Mutating a nanobody against a peptidoglycan-binding protein

The starting design was a 119-residue nanobody, modelled with all three CDR loops resting against a largely helical patch of a peptidoglycan-binding protein. The structures and binding outcomes here all came from computation, and none was measured. Numbering runs sequentially along each chain, rather than following an antibody scheme.

Target: MAGTAVLLGGALATAPAALAAPAADTCRGVSTVGLYCGYDPGTKWAEQGSKGAHVKEIQALINETTVYRKASGKRLSVDGDFGPATKAAVTWFQWYYIGESASDGIVGPQTWKELRYGKR

Starting nanobody: QVQLQESGGGLVQSGGSLRLSCAASRNISKMVLSGWYRQAPGNQRELVASIRPFEPPEYVDSVKGRFTISRDIAENTVYLQMNSLNPEDTAVYYCKGAGFIGSTLYDYWGKGTQVTVSS

Predicted structure:
């Protein structure tokens, strides 16, 4: 039963790409960051009008690490622009995962803590 | 088990108004979708209005401008204000809610309340 030459796995070429980095909408636990979607490891304040990689991170976290898509039937555009849709989704996240009194649509330290380390 | 209970149905003349209420038992304060459906005899149950937290309501075209859905999250209650009623609005009206248990989304339905609009 020795040595059947079935190991032509080199034809798949899947290992390098699949292991290099998560796709933009793939999120993982990272011990120094918490949940991380590959856009920004920080916790910069965000609110309607904010733009940047930290906003992409918020959008991706809501899409991929919460029940938002099932609950709303929508997916946020991961565009780094904190517009009305992102504010509505953040407000929903705060209401659902934190509590009604936290539901201001602004991503400060409490909301970042829940996004990064919240049980779900 | 989560239960929904409608109230506020009845008989009303054309042009009149009714307000339906849907009260939820405990543990559905986190419903992610609430709505009203109606079913006239011989027809399929159809969506009338729906609302998600922190989003504008949605309505079927035939009730826009006449019906208003609203939600009191603190009271676990969903309302349907029905104005300018006409006989085509006659139906059994059902409350629907959707919420998660764990990672699974479940639908909950009320038993229905009759609305009858006379000409």
């Amino acid at each position: 039963m020795a040595g059947t030459a079935v190991l032509l796995g080199g034809a798949l070429a899947t290992a390098p790409a699949a292991l290099a980095a998560p796709a933009a909408d793939t999120c993982r636990g990272v011990s120094t960051v918490g949940l991380y979607c590959g856009y920004d490891p920080g916790t910069k304040w965000a609110e309607q009008g904010s733009k940047g990689a930290h906003v992409k991170e918020i959008q991706a976290l809501i899409n991929e690490t919460t029940v938002y898509r099932k609950a709303s039937g929508k997916r946020l555009s991961v565009d780094g622009d904190f517009g009305p849709a992102t504010k509505a989704a953040v407000t929903w996240f705060q209401w659902y995962y934190i509590g009604e009194s936290a539901s201001d649509g602004i991503v400060g330290p409490q909301t970042w803590k829940e996004l990064r380390y919240g049980k779900r | 088990q989560v239960q929904l209970q409608e109230s506020g149905g009845g008989l009303v003349q054309s042009g009149g108004s009714l307000r339906l209420s849907c009260a939820a038992s405990r543990n559905i304060s986190k419903m992610v979708l609430s709505g009203w459906y109606r079913q006239a005899p011989g027809n399929q149950r159809e969506l009338v209005a729906s609302i998600r937290p922190f989003e504008p309501p949605e309505y079927v075209d035939s009730v826009k401008g006449r019906f208003t859905i609203s939600r009191d999250i603190a009271e676990n209650t969903v309302y349907l204000q029905m104005n300018s009623l006409n006989p085509e609005d006659t139906a059994v009206y059902y409350c629907k809610g959707a919420g998660f248990i764990g990672s699974t989304l479940y639908d909950y339905w009320g038993k229905g309340t009759q609305v009858t609009v006379s000409s």

In CDR1, the binder's K30 lay against target W95 and Y96, and V32 against A71 and Y96. In CDR2, P53 touched W95, and F54 covered T91, W92 and W95. The binder's R52 leaned on S72 and hydrogen-bonded to the backbone of A71 and S72, while E55 formed a salt bridge with target K74. From CDR3, F100 rested on target V67, K70 and A71. Mutations always refer to the binder, and each step was built on, and compared with, the best design so far.

Step 1 was F54->P. Computationally, this binder bound unfavorably compared with the starting design. The CDR2 phenylalanine had covered target T91, W92 and W95, and with proline there the model could not place the binder with confidence. Proline offers much less surface, so in this background it may have left the tryptophans too poorly covered.

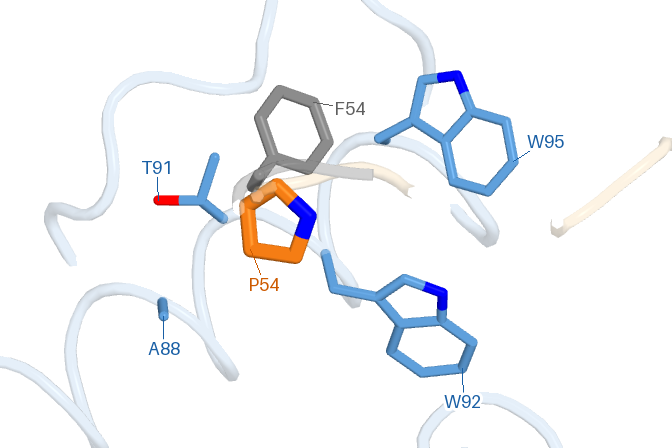
F54->P beside target T91, W92 and W95, with the old side chain gray, the new one orange and target residues blue. In every panel, a dashed line is a polar contact in that particular model; some don't hold up in repeat predictions, and the text doesn't count them.

Step 2 combined R52->Q, P53->M and F100->I. I'd call the set a loser for predicted binding. No reliable pose emerged. Glutamine might not reach the target backbone at A71 and S72 as arginine had, methionine removed the rigid ring beside W95, and isoleucine put a branched chain where a flat ring had met V67, K70 and A71. Any of these could have mattered.

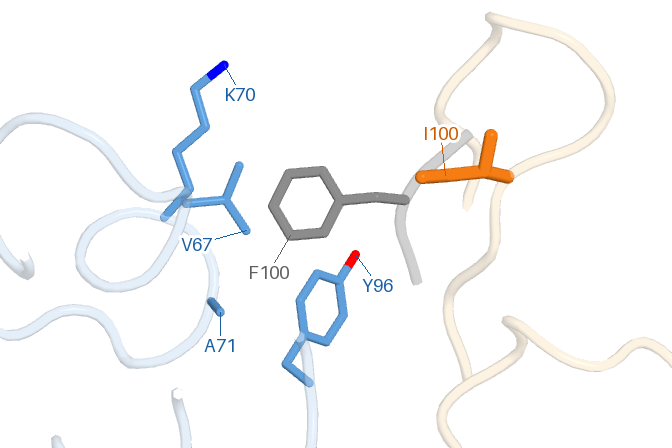
F100->I laid onto the earlier pose, near target V67, K70, A71 and Y96.

Step 3 paired P53->Y with E55->W in CDR2. In this model, the pair appeared to leave the binder worse at binding the target, with its position uncertain. Two large aromatics replaced the small contact with target W95 and the charge that had paired with K74. Crowding or the missing salt bridge could be responsible.

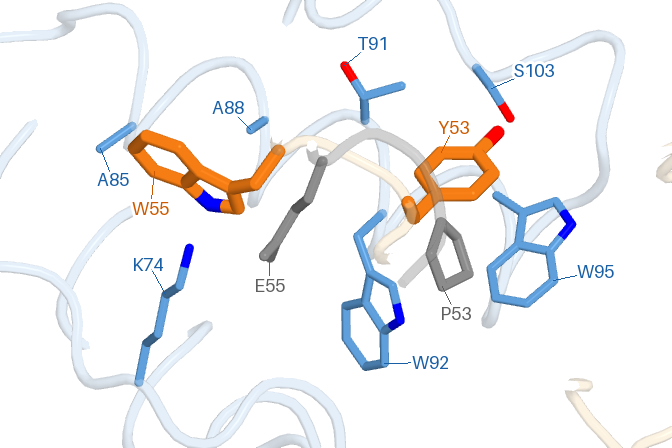
P53->Y and E55->W laid onto the earlier pose, near target K74, A88, W92 and W95.

Step 4 brought K30->S, V32->Y and L105->M. Computationally, this variant bound far less favorably than the best design so far, and it had no dependable pose. Serine lacks the long chain that lysine had laid against target W95 and Y96, and tyrosine may have been too big for valine's place between A71 and Y96. The CDR3 residue L105 had only grazed K70.

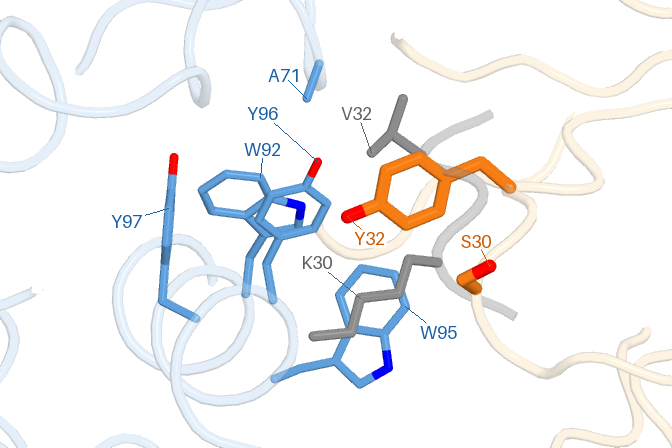
V32->Y and K30->S laid onto the earlier pose, near target A71, W95 and Y96.

Step 5 tried S29->R, E55->L and F100->T. I'd call these a heavy loser for predicted binding, and the model settled on no clear arrangement. S29 in CDR1 had made no lasting contact. However, leucine could not keep the salt bridge to target K74, and a small, polar threonine would presumably cover little of V67, K70 and A71.

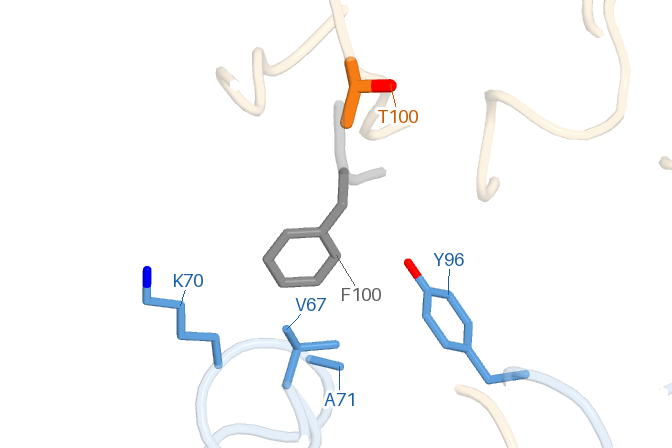
F100->T laid onto the earlier pose, near target V67, K70, A71 and Y96.

Step 6 made F54->L, F100->Y and L105->A. In this model, the binder appeared much worse at binding the target and could not be placed reliably. The first two look conservative, but they altered both ends of the interface together: leucine removed the ring beside target W92 and W95, and tyrosine added a hydroxyl to the ring by V67 and A71. Alanine shortened a side chain that had hardly reached K70.

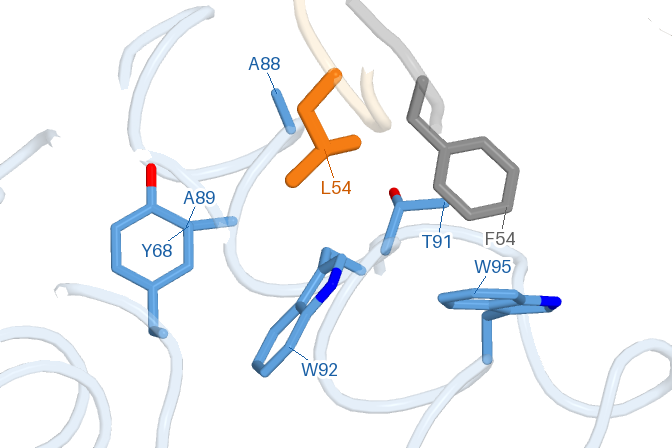
F54->L laid onto the earlier pose, near target T91, W92 and W95.

Step 7 combined M31->N, P53->S and F100->V. Computationally, this binder compared very unfavorably with the best design so far, and its pose was uncertain. M31 in CDR1 had only brushed target W95. Serine probably loosened CDR2 beside that same tryptophan, while valine offered less surface to V67, K70 and A71 than phenylalanine had.

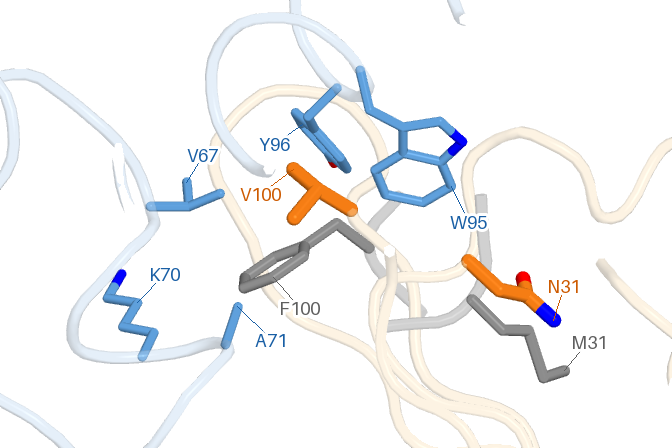
F100->V and M31->N, with target V67, K70, A71, W95 and Y96.

Step 8 was P53->G alone. I'd call it a loser for predicted binding, again without a trustworthy pose. Glycine removed the ring that had touched target W95 and freed a backbone that proline had restrained. Since nothing else changed, I infer that the proline supplied useful contact, loop shape or both.

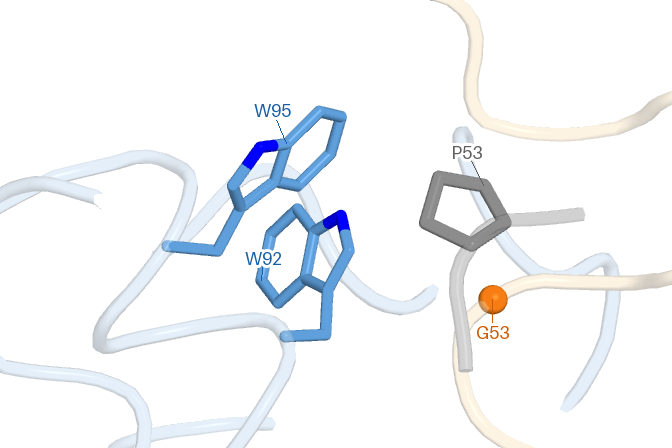
P53->G beside target W92 and W95.

Step 9 combined F54->P, G99->R and S103->W. In this model, the three appeared to leave the binder far better at binding the target, and this became the best design so far. In CDR3, the binder's S103 had scarcely reached target K70. Tryptophan spread across T65, T66 and V67, and the residue also formed a backbone hydrogen bond with K70. P54 met the same T91, W92 and W95 that phenylalanine had, while position 99 made no stable contact before or after. Elsewhere, V32 gained target W95 and lost A71, K30 came off W95, and R52 lost its bond to the A71 backbone.

The same proline had done worse alone in step 1, so its neighbors in the design mattered. My inference is that the broad tryptophan ring anchored CDR3, although an indirect contribution from R99 cannot be excluded.

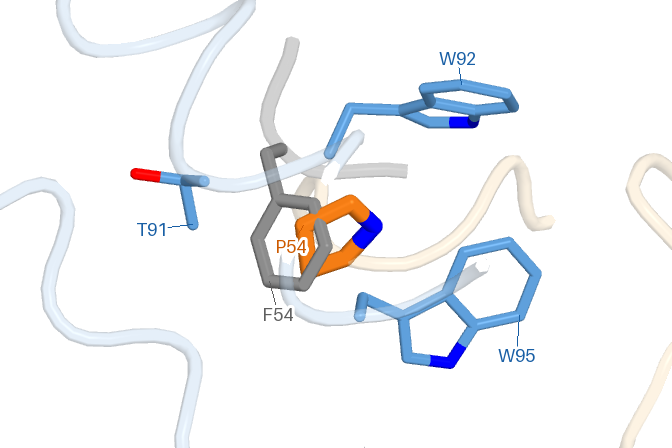
F54->P beside target T91, W92 and W95.

Step 10 made M31->I, R99->G and W103->S. Computationally, the result bound far less favorably than the best design so far, with no convincing pose. It restored the original CDR3 while keeping P54, and removed the ring that had covered target T65, T66 and V67. That fits the anchor idea, but the arginine went too, and M31, at the edge of target W95, also changed.

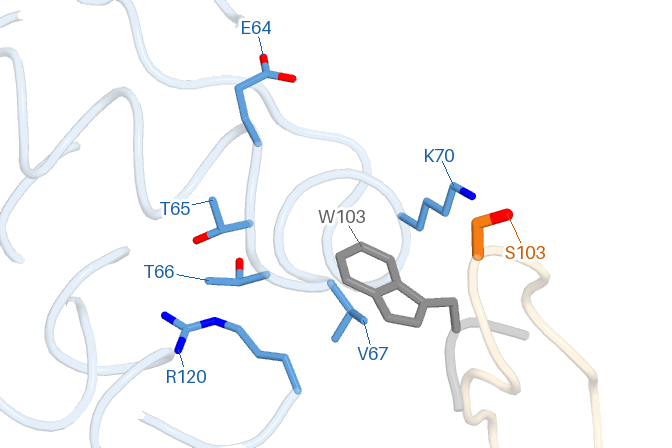
W103->S near target T65, T66, V67 and K70.

Step 11 tried S29->T, V32->L and P53->F. I'd call this a big loser for predicted binding, and the binder's placement became unclear. All three original residues had been at target W95, S29 only marginally, and V32 had also touched Y96. Each replacement was larger, so together they may have crowded that aromatic surface.

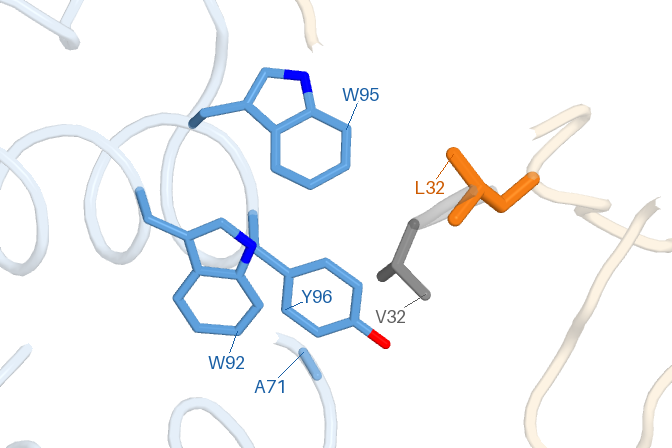
V32->L laid onto the earlier pose, near target A71, W92, W95 and Y96.

Step 12 was F100->L alone. In this model, it appeared to leave the binder much worse at binding the target. Leucine still touched target V67, K70 and A71, and V32 and R52 even regained their contacts with A71, but W103 lost its backbone hydrogen bond with K70. Perhaps phenylalanine's size and shape helped seat the rest of CDR3. Reaching the same target residues was evidently not enough.

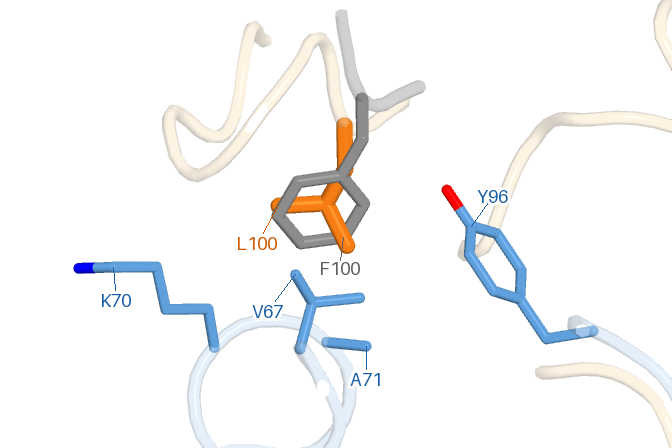
F100->L beside target V67, K70, A71 and Y96.

Step 13 brought P54->Q, G102->R and L105->F. Computationally, this binder fared far worse than the best design so far and lacked a reliable pose. Glutamine put a flexible, polar chain where proline had met target T91, W92 and W95. The two CDR3 mutations added bulk on either side of the binder's W103, at positions that had just skimmed target V67 and K70, and may have disturbed that loop.

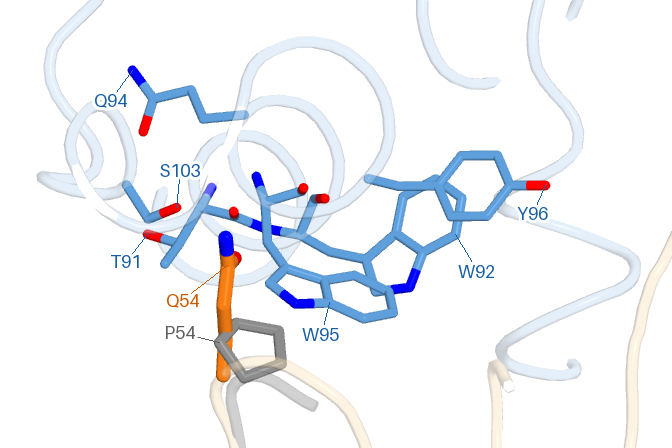
P54->Q laid onto the earlier pose, near target T91, W92 and W95.

Step 14 made R52->K, P54->V and E55->P, all in CDR2. I'd call them a heavy loser for predicted binding, with no firm placement. By then R52 only brushed target A71 and E55 had no persistent contact, so the main contact at stake was that of P54 with T91, W92 and W95. Moving a proline one position along could also have reshaped the loop.

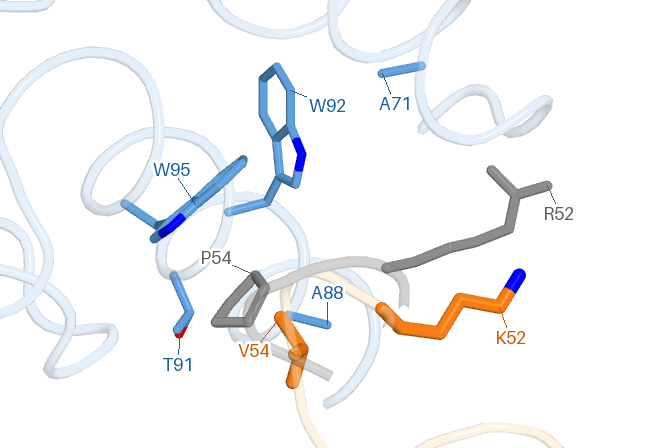
P54->V and R52->K laid onto the earlier pose, near target A71, T91, W92 and W95.

Step 15 paired M31->W with S34->T in CDR1. In this model, the pair appeared to leave the binder better at binding the target, and both were carried forward. The contacts do not explain why. Tryptophan only grazed target W95, as methionine had, and position 34 had no consistent contact either way. An effect on the binder's own loop is possible, but neither mutation was tested alone.

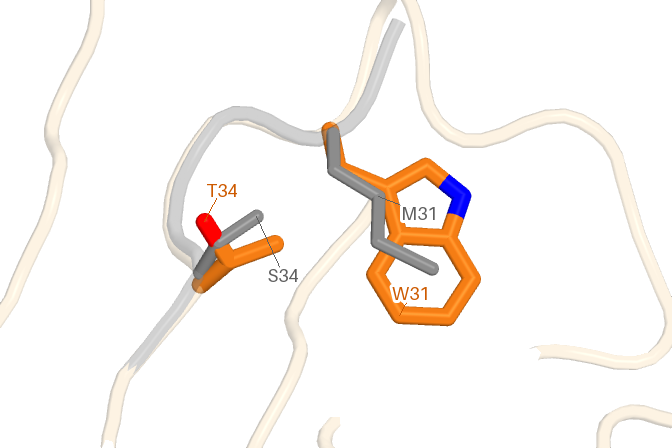
M31->W and S34->T, with no target residue close enough to be drawn.

Step 16 was E55->Y alone. Computationally, this binder bound favorably compared with the best design so far, and it took over that place. The glutamate, no longer paired with target K74, had been making only faint contact with A88. Tyrosine lay against A88 and W92 and hydrogen-bonded to the A88 backbone. A ring with a polar tip seems suited to this spot, where nonpolar surface sits beside an available backbone group.

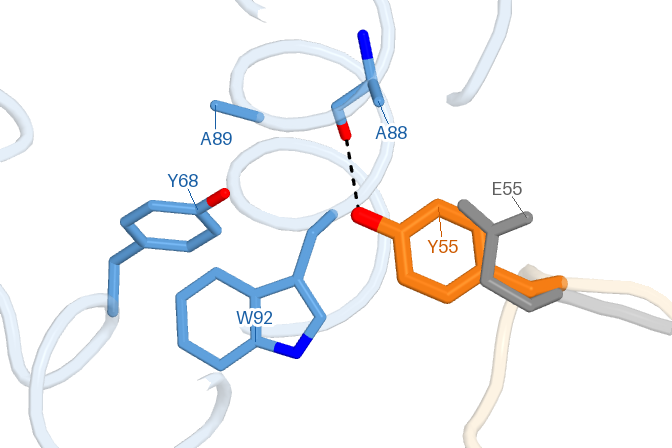
E55->Y beside target Y68, A88, A89 and W92.

Step 17 paired V32->G with P53->Q. I'd call that a big loser for predicted binding, and no dependable pose came out. V32 had been touching target A71, W95 and Y96, and glycine would leave that space empty. Glutamine also removed the proline ring from W95, so both mutations may have weakened the same patch.

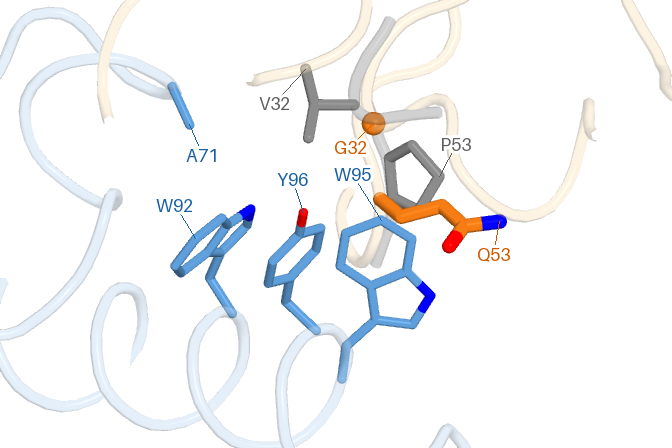
V32->G and P53->Q laid onto the earlier pose, near target A71, W92, W95 and Y96.

Step 18 tried S29->F and P54->Y. In this model, they appeared to leave the binder far worse at binding the target, with its position unresolved. Phenylalanine added bulk where serine had just reached target W95, and tyrosine replaced the compact contact with T91, W92 and W95. An aromatic had fitted at 54 in the starting design, so if size was the problem there, it probably depended on the surrounding changes.

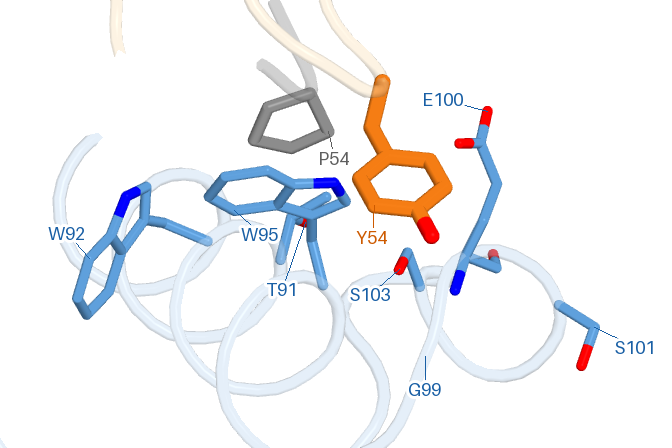
P54->Y laid onto the earlier pose, near target T91, W92 and W95.

Step 19 combined K30->E, P53->G and P54->S. Computationally, this variant bound far less favorably than the best design so far and could not be placed with any certainty. K30 had rested on target Y96 and hydrogen-bonded to its backbone. Glutamate is shorter and oppositely charged, a likely poor partner for a backbone carbonyl. Losing both prolines probably also loosened CDR2 over T91, W92 and W95.

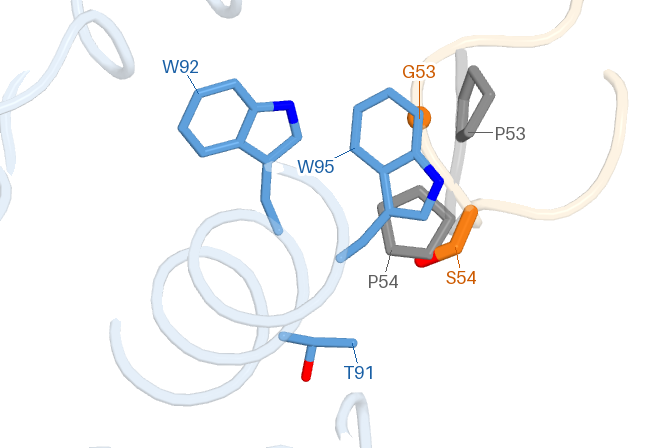
P54->S and P53->G laid onto the earlier pose, near target T91, W92 and W95.

The best design overall was the one from step 16, carrying M31->W, S34->T, F54->P, E55->Y, G99->R and S103->W. Its predicted binding was far better than that of the start, and its interface was modelled with confidence.

Final nanobody: QVQLQESGGGLVQSGGSLRLSCAASRNISKWVLTGWYRQAPGNQRELVASIRPPYPPEYVDSVKGRFTISRDIAENTVYLQMNSLNPEDTAVYYCKGARFIGWTLYDYWGKGTQVTVSS

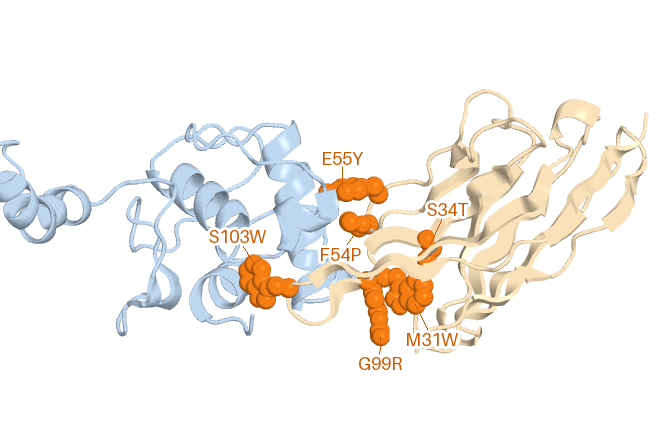
The whole final complex, with the target pale blue, the binder pale orange and side chains that differ from the start as orange spheres.

For this target, the predictions favor nonpolar coverage of two neighboring patches, backed by a few hydrogen bonds involving the backbone. Around target W92, W95 and Y96, they favor compact side chains: valine at binder position 32, proline at 53 and, alongside the new CDR3, proline at 54. Lysine at 30 and tyrosine at 55 flank these and bond to the target backbone at Y96 and A88. Over target T65, T66, V67, K70 and A71, they favor large aromatics, with phenylalanine at binder position 100 and tryptophan at 103. W31, T34 and R99 came with predicted gains but had no clear role in contact.

The clearest things to avoid, each a predicted loss on its own, were glycine at 53, leucine at 100 and proline at 54 in the otherwise unchanged starting design. Variants that enlarged or removed the valine at 32, or replaced the proline at 54 once it was established, also did badly, though always in company with other mutations. The starting salt bridge to target K74 was dispensable in the later designs, where the model preferred a tyrosine reaching A88 and W92.